Biochemist: The target is a recombinase from Bacteroidales, possibly just one domain of it.
Target sequence: MWWNRQKKTSPTTPRGRKIARLDRIFSQYIRRRDCGFAYGFCISCGRVIYYNKCDAGHYINRRHMATRYDEMNVNAQCIQCNRFTEGNIQGYRLGLIEKVGEKNVEMLEIKRFNSCKLTDAELDILIDLFKKKLETLEKNQVFLQ
Starting binder, the first template: EIPLEELRKALRRMARVLKRRYERRLREAGASPEEISEKSEKALFSIAENYYRAYGFEKLLEYVKR

Predicted structure:
């Protein structure tokens, strides 16, 4: 079991399927967080996006486990920016600074270098966490206009 | 326990900040007038609501003070 944690490369293993499930739930949470039930704006370019027609785009590449599920690192992003302009990293950084402040972005950029090896139990905790966060957003849809 | 009108005031202020920032960035990115006009104050208020729902009032106040 310990050795299998060090070989987390295949999406067809039980661990790989759990990571894929976490990725899907996390993406749903991010897109609902940023787009609500009407629309959001692309973090990189500012264009209008919709929950069903955008990506949960990573500022620091998703291969870095230390930041893969960091809520500050992942924001709703239009398909054009994420898939066709290699994430529009320059625009993303500017949008992220506007959202959370430059100091927080700099701390996030350093965080990618942290070692992060998630256990199966920690993956289960994250799945439950983001399921609950998604449920809370869907229950607390309050229109204040 | 935030008075509702105080919350609405902060949300309107965030919507105005968002309007200035996103219109500028869209023009710099070459967005069409139609894309820019989609950033109505009503639309931006909805974005401010998303922010408040996700991050809470303290973060909303921090945003509008920057």
């Amino acid at each position: 079991m310990w050795w299998n944690r060090q070989k987390k490369t295949s999406p067809t293993t039980p661990r790989g399927r759990k990571i894929a499930r976490l990725d899907r739930i996390f993406s749903q949470y991010i897109r609902r967080r940023d787009c609500g039930f009407a629309y959001g704006f692309c973090i990189s370019c500012g264009r209008v996006i919709y929950y069903n027609k955008c990506d949960a785009g990573h500022y620091i590449n998703r291969r870095h486990m230390a930041t893969r599920y960091d809520e500050m690192n992942v924001n709703a992003q239009c398909i054009q920016c994420n898939r066709f302009t290699e994430g529009n990293i320059q625009g993303y950084r500017l949008g992220l600074i506007e959202k959370v402040g430059e100091k927080n972005v700099e701390m996030l950029e350093i965080k990618r270098f942290n070692s992060c090896k998630l256990t199966d139990a920690e993956l289960d905790i994250l799945i439950d966490l983001f399921k609950k966060k998604l449920e809370t957003l869907e229950k607390n849809q309050v229109f204040l206009q | 326990e935030i008075p509702l009108e105080e919350l609405r005031k902060a949300l309107r202020r965030m919507a105005r900040v968002l309007k200035r920032r996103y219109e500028r960035r869209l023009r710099e990115a070459g967005a069409s007038p139609e894309e820019i006009s989609e950033k109505s104050e009503k639309a931006l208020f909805s974005i401010a609501e998303n922010y408040y729902r996700a991050y809470g009032f303290e973060k909303l106040l921090e945003y509008v003070k920057r």
The structures and the binding outcomes discussed here are all computational predictions, with no experimental measurements behind them. The first edit is Y63E, in the binder's helix 4. What happens when this aromatic residue becomes an acid?

Structural biologist: The variant ranks far lower, so the template keeps Y63. In the template, the binder's Y63 lies against the target's K99. The model finds no reliable placement for the variant, so E63 has no contacts to read. Glutamate could in principle attract a lysine, but it lacks tyrosine's broad aromatic surface, and that loss is a plausible reason for the drop.

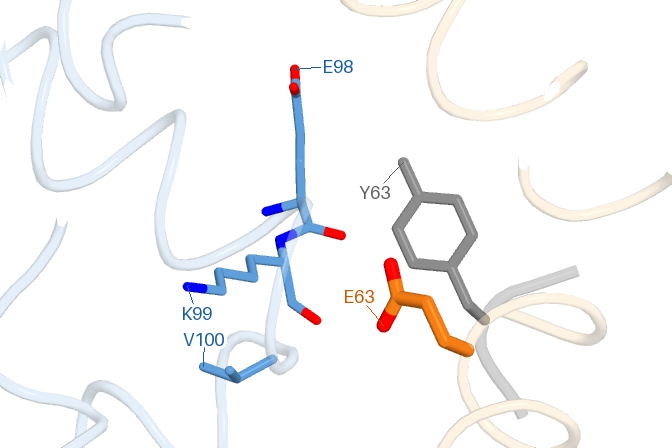
Close-up of Y63E, with the old side chain in gray, the new one in orange and the target's E98, K99 and V100 in blue. Throughout, dashed lines are the polar contacts of just the one model drawn; the discussion ignores those that don't recur across predictions.

Biochemist: Next is L44R, in the binder's helix 3. It trades a greasy side chain for a long, positively charged one. How does it rank?

Structural biologist: Far lower than the template, which stays as it was. The binder's L44 sits against the target's F41, a hydrophobic partner for a hydrophobic residue. No trustworthy pose emerges for R44. The likely problem is a charge placed where the target offers an aromatic, nonpolar surface.

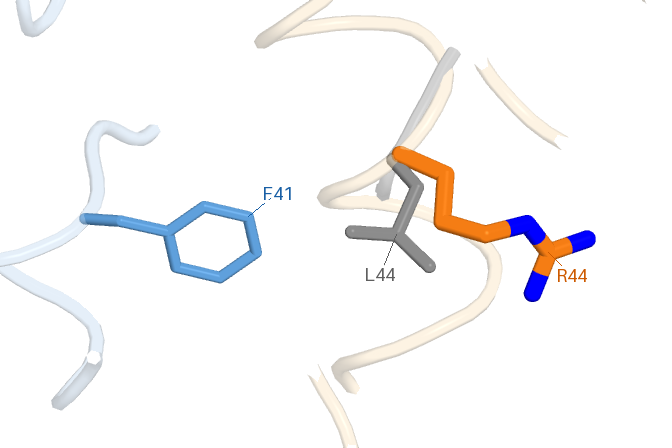
Close-up of L44R, showing the target's F41.

Biochemist: Further along helix 3 is N50V, which replaces a polar side chain with a nonpolar one of similar size. Does the model accept it?

Structural biologist: No, this variant is much less likely to bind, by the model, and N50 stays. In the template, the side chain of the binder's N50 hydrogen-bonds to the backbone of the target's D34 and Y39. Valine's side chain cannot form hydrogen bonds, which probably accounts for the loss, although the variant's own pose is too uncertain to show what replaces them.

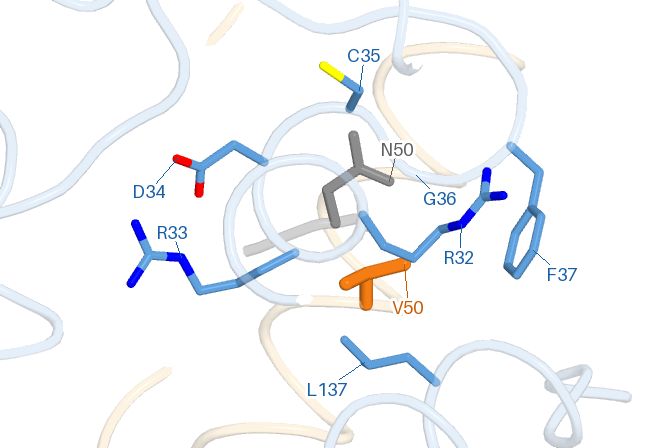
Close-up of N50V, showing the target's R32, R33, D34, C35, G36, F37 and L137.

Biochemist: S46E is also in helix 3. A small polar residue becomes a longer, negatively charged one. What is the outcome?

Structural biologist: It ranks far higher and becomes the new template. The binder's S46 had only slight contact with the target's Y39 and Q145. E46 rests against G36, and its side chain hydrogen-bonds to the backbone of F37. The inference is that glutamate has the reach and polarity to use a stretch of target backbone that serine leaves alone.

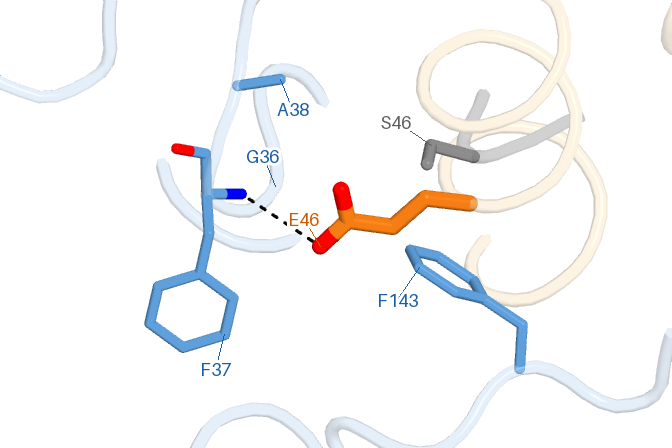
Close-up of S46E, with the old binder laid onto the new pose and the target's G36, F37, A38 and F143 shown.

Biochemist: With E46 in the template, consider K59F in helix 4, a charged side chain exchanged for an aromatic one.

Structural biologist: That variant falls far below the template, so K59 remains. The binder's K59 makes only faint contact with the target's M72 and N104, so there is little to lose there. The model gives no dependable pose for F59, and the contacts do not explain so large a drop.

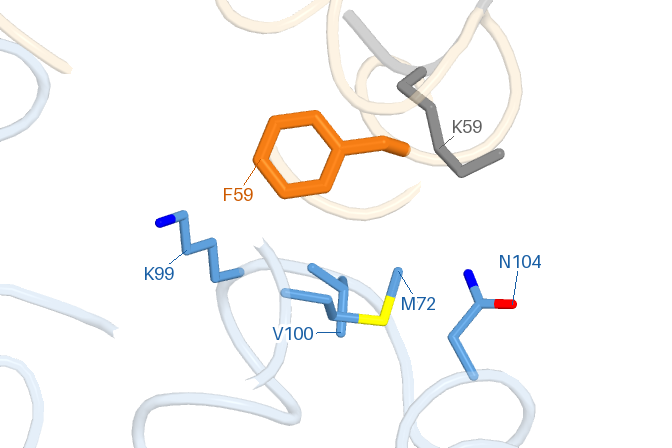
Close-up of K59F, showing the target's M72, K99, V100 and N104.

Biochemist: Now a pair, Y22L + N50E. The first edit is in helix 1 and removes an aromatic ring; the second is in helix 3 and adds a negative charge. How do they fare together?

Structural biologist: The pair is predicted to bind much more weakly, and neither edit is kept. In the template, the binder's Y22 packs against the target's F41 and G46. The side chain of N50 now hydrogen-bonds to the backbone of R32 and R33, and it also touches R33 and L137. The variant has no settled pose, and the two edits cannot be separated. Still, a negative charge near the target's arginines is evidently not enough to rescue the pair.

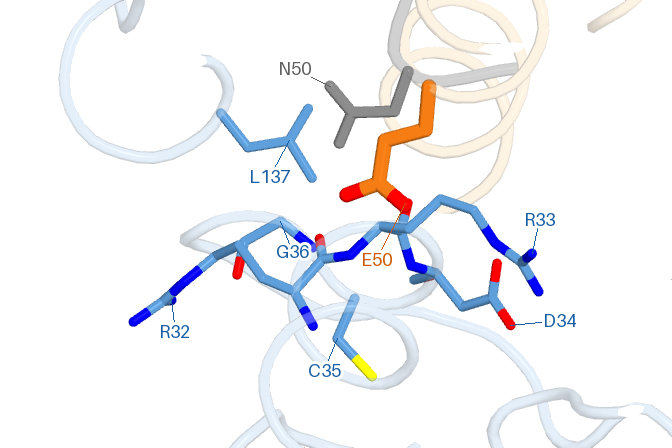
Close-up of N50E, with the variant laid onto the earlier design's pose and the target's R32, R33, D34, C35, G36 and L137 shown.

Biochemist: L44V returns to helix 3 with a milder change, from one hydrophobic residue to a smaller one. Is that tolerated?

Structural biologist: It isn't; the variant ranks far lower and L44 stays. V44 still touches the target's F41, while the binder's K39 loses its contact with the target's Y39. Valine's smaller side chain may fill the space beside F41 less well. Even so, the surviving contact makes the size of the fall hard to explain.

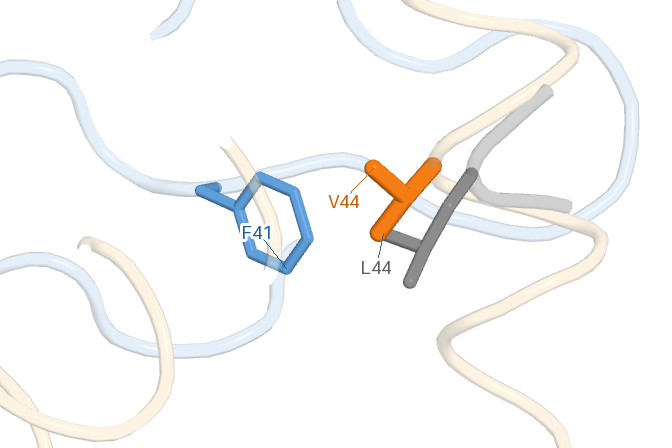
Close-up of L44V, showing the target's F41.

Biochemist: The next variant joins A29Q, near the end of helix 1, with I47Q in helix 3. Both bring in a neutral polar side chain. What does the model say?

Structural biologist: It places the variant far below the template, and both edits are dropped. The binder's A29 had no lasting target contact, whereas Q29 reaches the target's C45. I47 packed on F41; Q47 keeps that contact and adds a side-chain hydrogen bond to the backbone of Y39. Meanwhile, three binder residues lose contacts: E46 with G36, N50 with L137, and Y55 with M72. Those losses may outweigh the local gains, but the blame cannot be assigned to either edit.

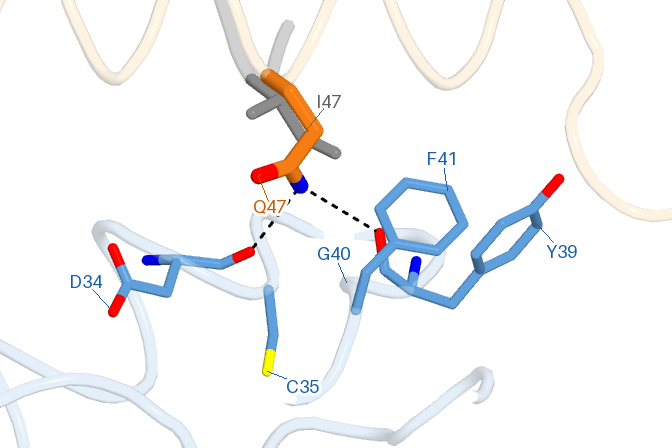
Close-up of I47Q, showing the target's D34, C35, Y39, G40 and F41.

Biochemist: Two more helix 3 edits come together, E46R + Y51L. One reverses a charge, and the other replaces tyrosine with a nonpolar residue lacking a ring.

Structural biologist: This variant is far less likely to bind, by the model, so E46 and Y51 both stay. In the template, the binder's E46 touches the target's G36 and hydrogen-bonds through its side chain to the backbone of F37. Y51 packs on K99, and its side chain bonds to that residue's backbone. Leucine cannot make such a hydrogen bond, which may contribute, but there is no reliable pose and no way to divide the loss between the edits.

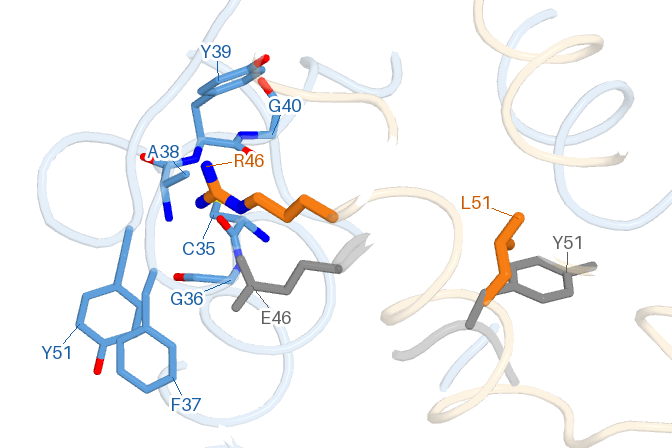
Close-up of E46R and Y51L, with the variant laid onto the earlier design's pose and the target's C35, G36, F37, A38, Y39, G40 and Y51 shown.

Biochemist: What about R21K + N50W? The helix 1 edit keeps a positive charge, while the helix 3 edit puts in a large aromatic side chain.

Structural biologist: The result is again far below the template, which is unchanged. The side chain of the binder's R21 hydrogen-bonds to the backbone of the target's E98. N50's side chain does the same with R32 and R33, and packs on R33 and L137. Tryptophan's much greater bulk may not fit where asparagine sits, but without a confident pose that is only a guess, and R21K may share the blame.

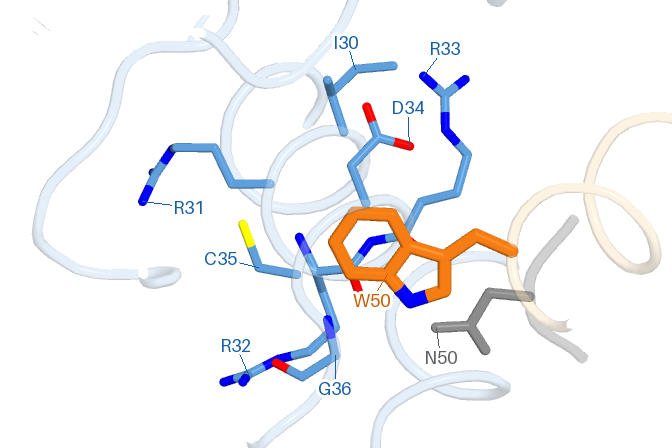
Close-up of N50W, with the variant laid onto the earlier design's pose and the target's I30, R31, R32, R33, D34, C35 and G36 shown.

Biochemist: K39V + A43D changes the loop before helix 3 and the start of that helix. A positive charge disappears at one position and a negative charge appears at the other. Where does the variant rank?

Structural biologist: It ranks higher, and both edits enter the template. The binder's K39 lay on the target's Y39; V39 lies on F41 instead. A43 touched only Y39, while D43 contacts A38 and Y39 and hydrogen-bonds to Y39. Nearby, the backbone of the binder's E38 gains a hydrogen bond to Y39. I47 moves from F41 to C35, and A54 loses R33. A nonpolar residue on F41 and a polar one beside Y39 both make chemical sense, but the pair doesn't show which edit matters more.

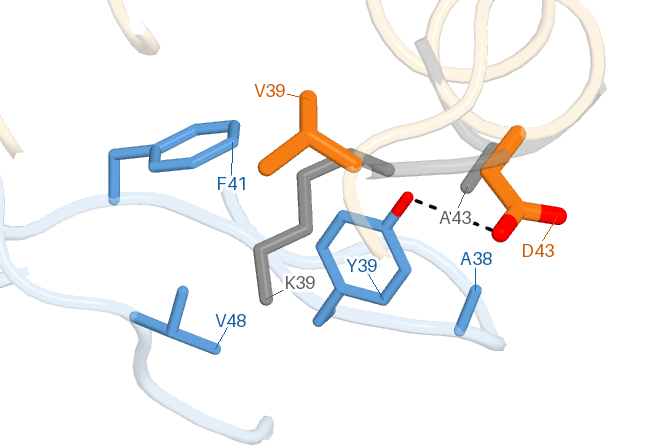
Close-up of A43D and K39V, showing the target's A38, Y39, F41 and V48.

Biochemist: On this updated template, L26M in helix 1 swaps one hydrophobic side chain for a more flexible one. Does it change the ranking?

Structural biologist: Hardly at all. The variant ranks level with the template, and L26 is retained. The binder's L26 packs on the target's R47 and V48, while M26 only grazes G46 and R47. Elsewhere, contacts are traded: L7 gains L144 and Y22 gains V48, but Y55 loses K99 and R25 loses a hydrogen bond to the backbone of I43. These shifts may roughly cancel.

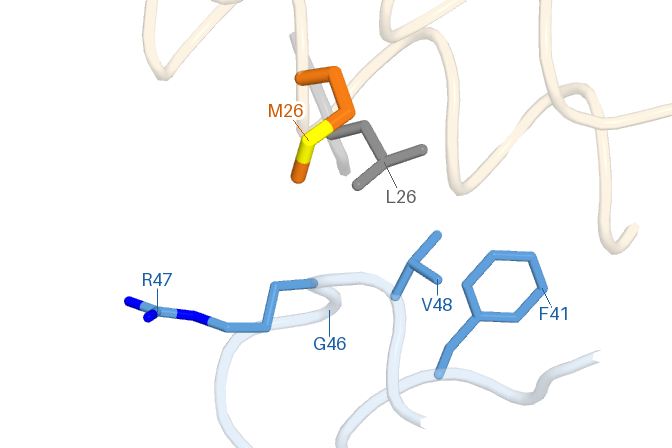
Close-up of L26M, showing the target's F41, G46, R47 and V48.

Biochemist: Y22L + E49D pairs a helix 1 edit with one in helix 3 that keeps the acid but shortens it. How does it compare?

Structural biologist: It is predicted to bind more weakly than the template, so neither edit is adopted. L22 holds on to the target's F41 but loses G46. E49 packs on L144, which D49 scarcely reaches, as its shorter side chain would suggest. The binder also loses R8's side-chain hydrogen bond to the backbone of L144, L26's contact with V48 and V39's with F41. The separate effects remain unknown.

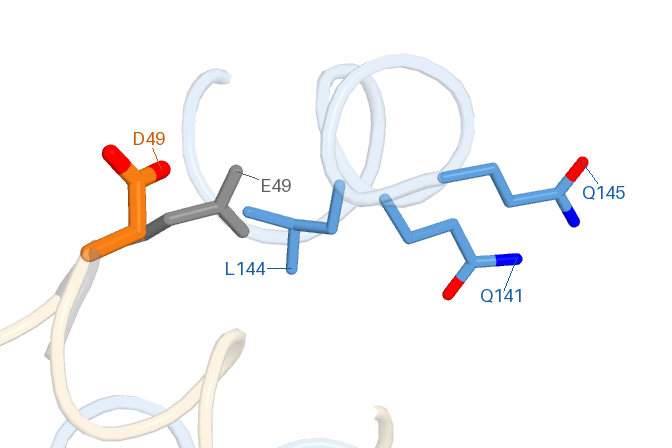
Close-up of E49D, showing the target's Q141, L144 and Q145.

Biochemist: D43Q tests the new helix 3 aspartate against a longer, uncharged side chain. What follows?

Structural biologist: The variant ranks lower, and D43 stays. Q43 still touches the target's A38 and Y39, and its side chain hydrogen-bonds to the backbone of C35 and Y39. It gives up the template's bond to the side chain of Y39, and the binder's L26 loses V48. The negative charge may matter here, but the contacts alone don't settle it: glutamine gains bonds as well as losing one.

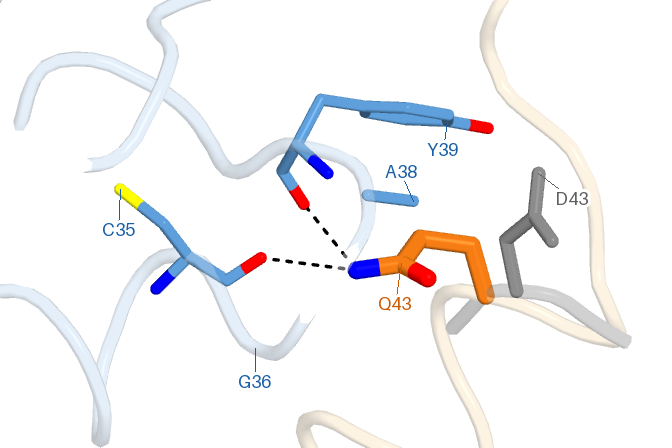
Close-up of D43Q, showing the target's C35, G36, A38 and Y39.

Biochemist: R53W, near the end of helix 3, replaces a positive charge with a large aromatic side chain. Is there an effect?

Structural biologist: None to speak of; the variant matches the template, which keeps R53. The binder's R53 brushes several target residues, among them K133, T136 and L137. W53 packs more firmly on T136 and L137, and A54 gains R33, but L26 loses V48. More contact at this position doesn't translate into a better prediction, perhaps because of that loss elsewhere.

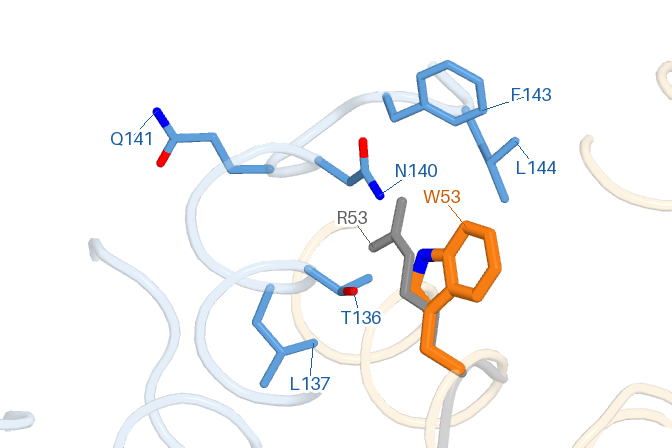
Close-up of R53W, showing the target's T136, L137, N140, Q141, F143 and L144.

Biochemist: E46S puts the original serine back in helix 3, now alongside V39 and D43. Does the glutamate still matter?

Structural biologist: Very much so: the variant ranks far lower, and E46 stays. In the template, E46 touches the target's G36 and Q141 and bonds through its side chain to the backbone of F37. S46 has no steady contact with the target. The binder also loses E38's backbone bond to Y39, V39's contact with F41 and R66's with G101. Serine is probably too short to take over glutamate's role.

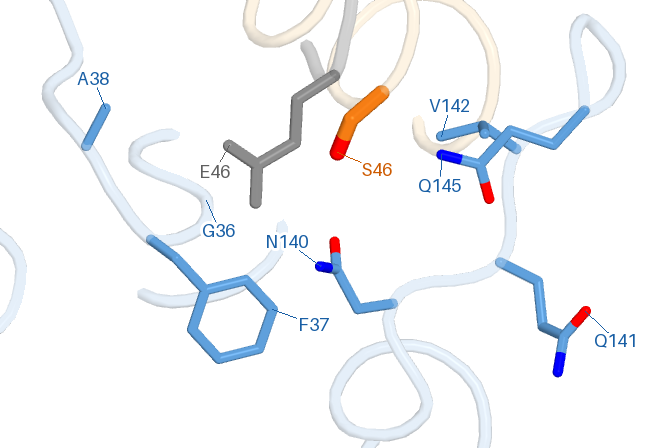
Close-up of E46S, showing the target's G36, F37, A38, N140, Q141, V142 and Q145.

Biochemist: K59F comes up again in helix 4, this time on a template carrying E46, V39 and D43. Does the new background alter the answer?

Structural biologist: It does. The variant now ranks higher, and F59 joins the template. K59 had only faint contact with the target's M72 and N104, whereas F59 packs on K99 and V100. The binder's Y51 gains R33, and Y55 gains a hydrogen bond to K99. In exchange, R8 loses its bond to the backbone of L144, L44 loses F41 and F45 loses Q145. Phenylalanine's larger nonpolar surface plausibly helps here. Why the same edit fell so far earlier is not clear from the contacts.

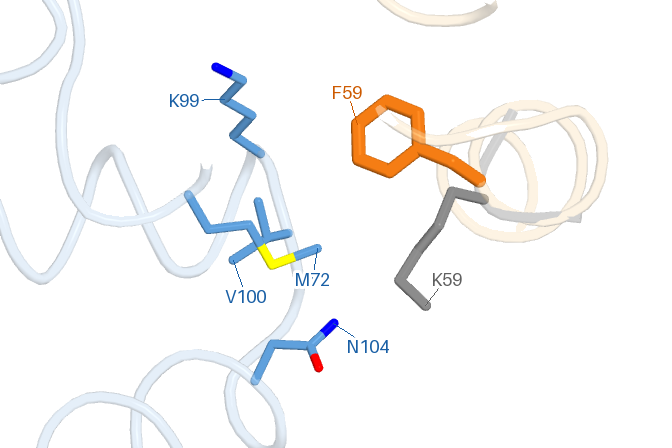
Close-up of K59F, showing the target's M72, K99, V100 and N104.

Biochemist: R53G + R66D removes a side chain in helix 3 and reverses the charge at the binder's last residue. What is the verdict?

Structural biologist: The variant is less likely to bind, by the model, and both arginines stay. R66's side chain hydrogen-bonds to the backbone of the target's K99 and packs on V100 and G101; D66 keeps no steady contact. R53 packs on T136, while G53 barely meets K133. R21 and R25 gain side-chain bonds to the backbone of E98 and S44, respectively, evidently without making up the difference. Aspartate's shorter reach may contribute, but the two edits aren't separated.

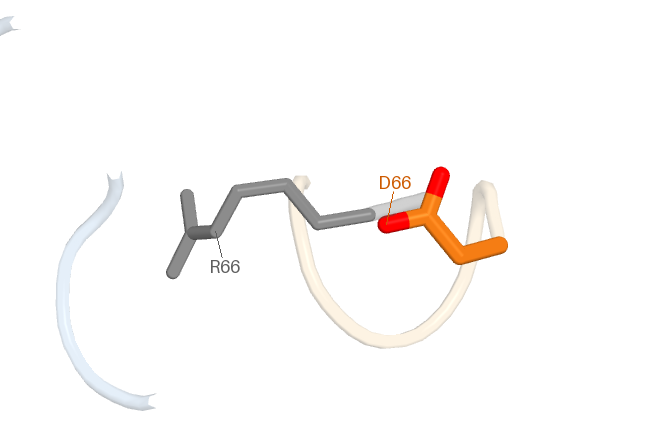
Close-up of R66D, with the old binder laid onto the new pose and no target residue close enough to be drawn.

Biochemist: Which design stands as the overall best?

Structural biologist: The template with S46E, K39V, A43D and K59F, which ranks far higher than the starting binder.
Final binder sequence: EIPLEELRKALRRMARVLKRRYERRLREAGASPEEISEVSEKDLFEIAENYYRAYGFEFLLEYVKR

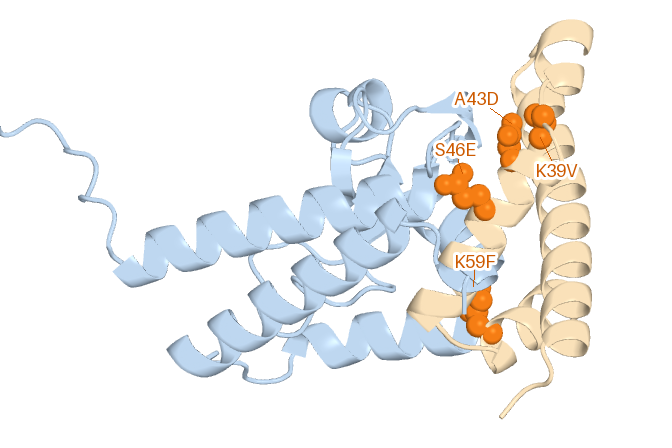
The whole final complex, with the target in pale blue, the binder in pale orange and the side chains that differ from the start as orange spheres.

Biochemist: What, then, does this target want from a binder?

Structural biologist: The predictions favor helix 3 as the core of the interface. Position 46 wants glutamate, bonded to the backbone of the target's F37: gaining it helps greatly and reverting to serine costs greatly. Position 50 wants asparagine, whose side chain bonds to the backbone of R32 and R33. Valine fails there alone; glutamate and tryptophan fail only in pairs, so their own effects are less certain. Aspartate at 43 suits Y39 better than glutamine does, though it arrived together with V39, which lies on F41.

Biochemist: And around the target's K99?

Structural biologist: Aromatic side chains are favored, with Y51, Y55, F59 and Y63 all in contact with it. Y63 should not become glutamate. F59 helps only in the later background, so an edit rejected once can deserve another look after its surroundings change. Arginines suit the neighboring stretch: R24 forms a salt bridge with E98, and R66 bonds to the backbone of K99, though the evidence for R66 comes from a paired edit.

Biochemist: What should be avoided, and where is there freedom?

Structural biologist: The predictions disfavor arginine or valine at 44, though both were tried before F59 arrived, and L44 no longer has a clear contact with F41 in the final model. Changes at 22, 47 and 51 appeared only in losing pairs, so caution is wiser than a firm rule. Positions 26 and 53 look more forgiving, since L26M and R53W each leave the ranking about level. Overall, the predictions favor polar side chains that reach exposed target backbone and nonpolar or aromatic ones against F41 and K99, and they show that extra contacts alone don't guarantee a better rank.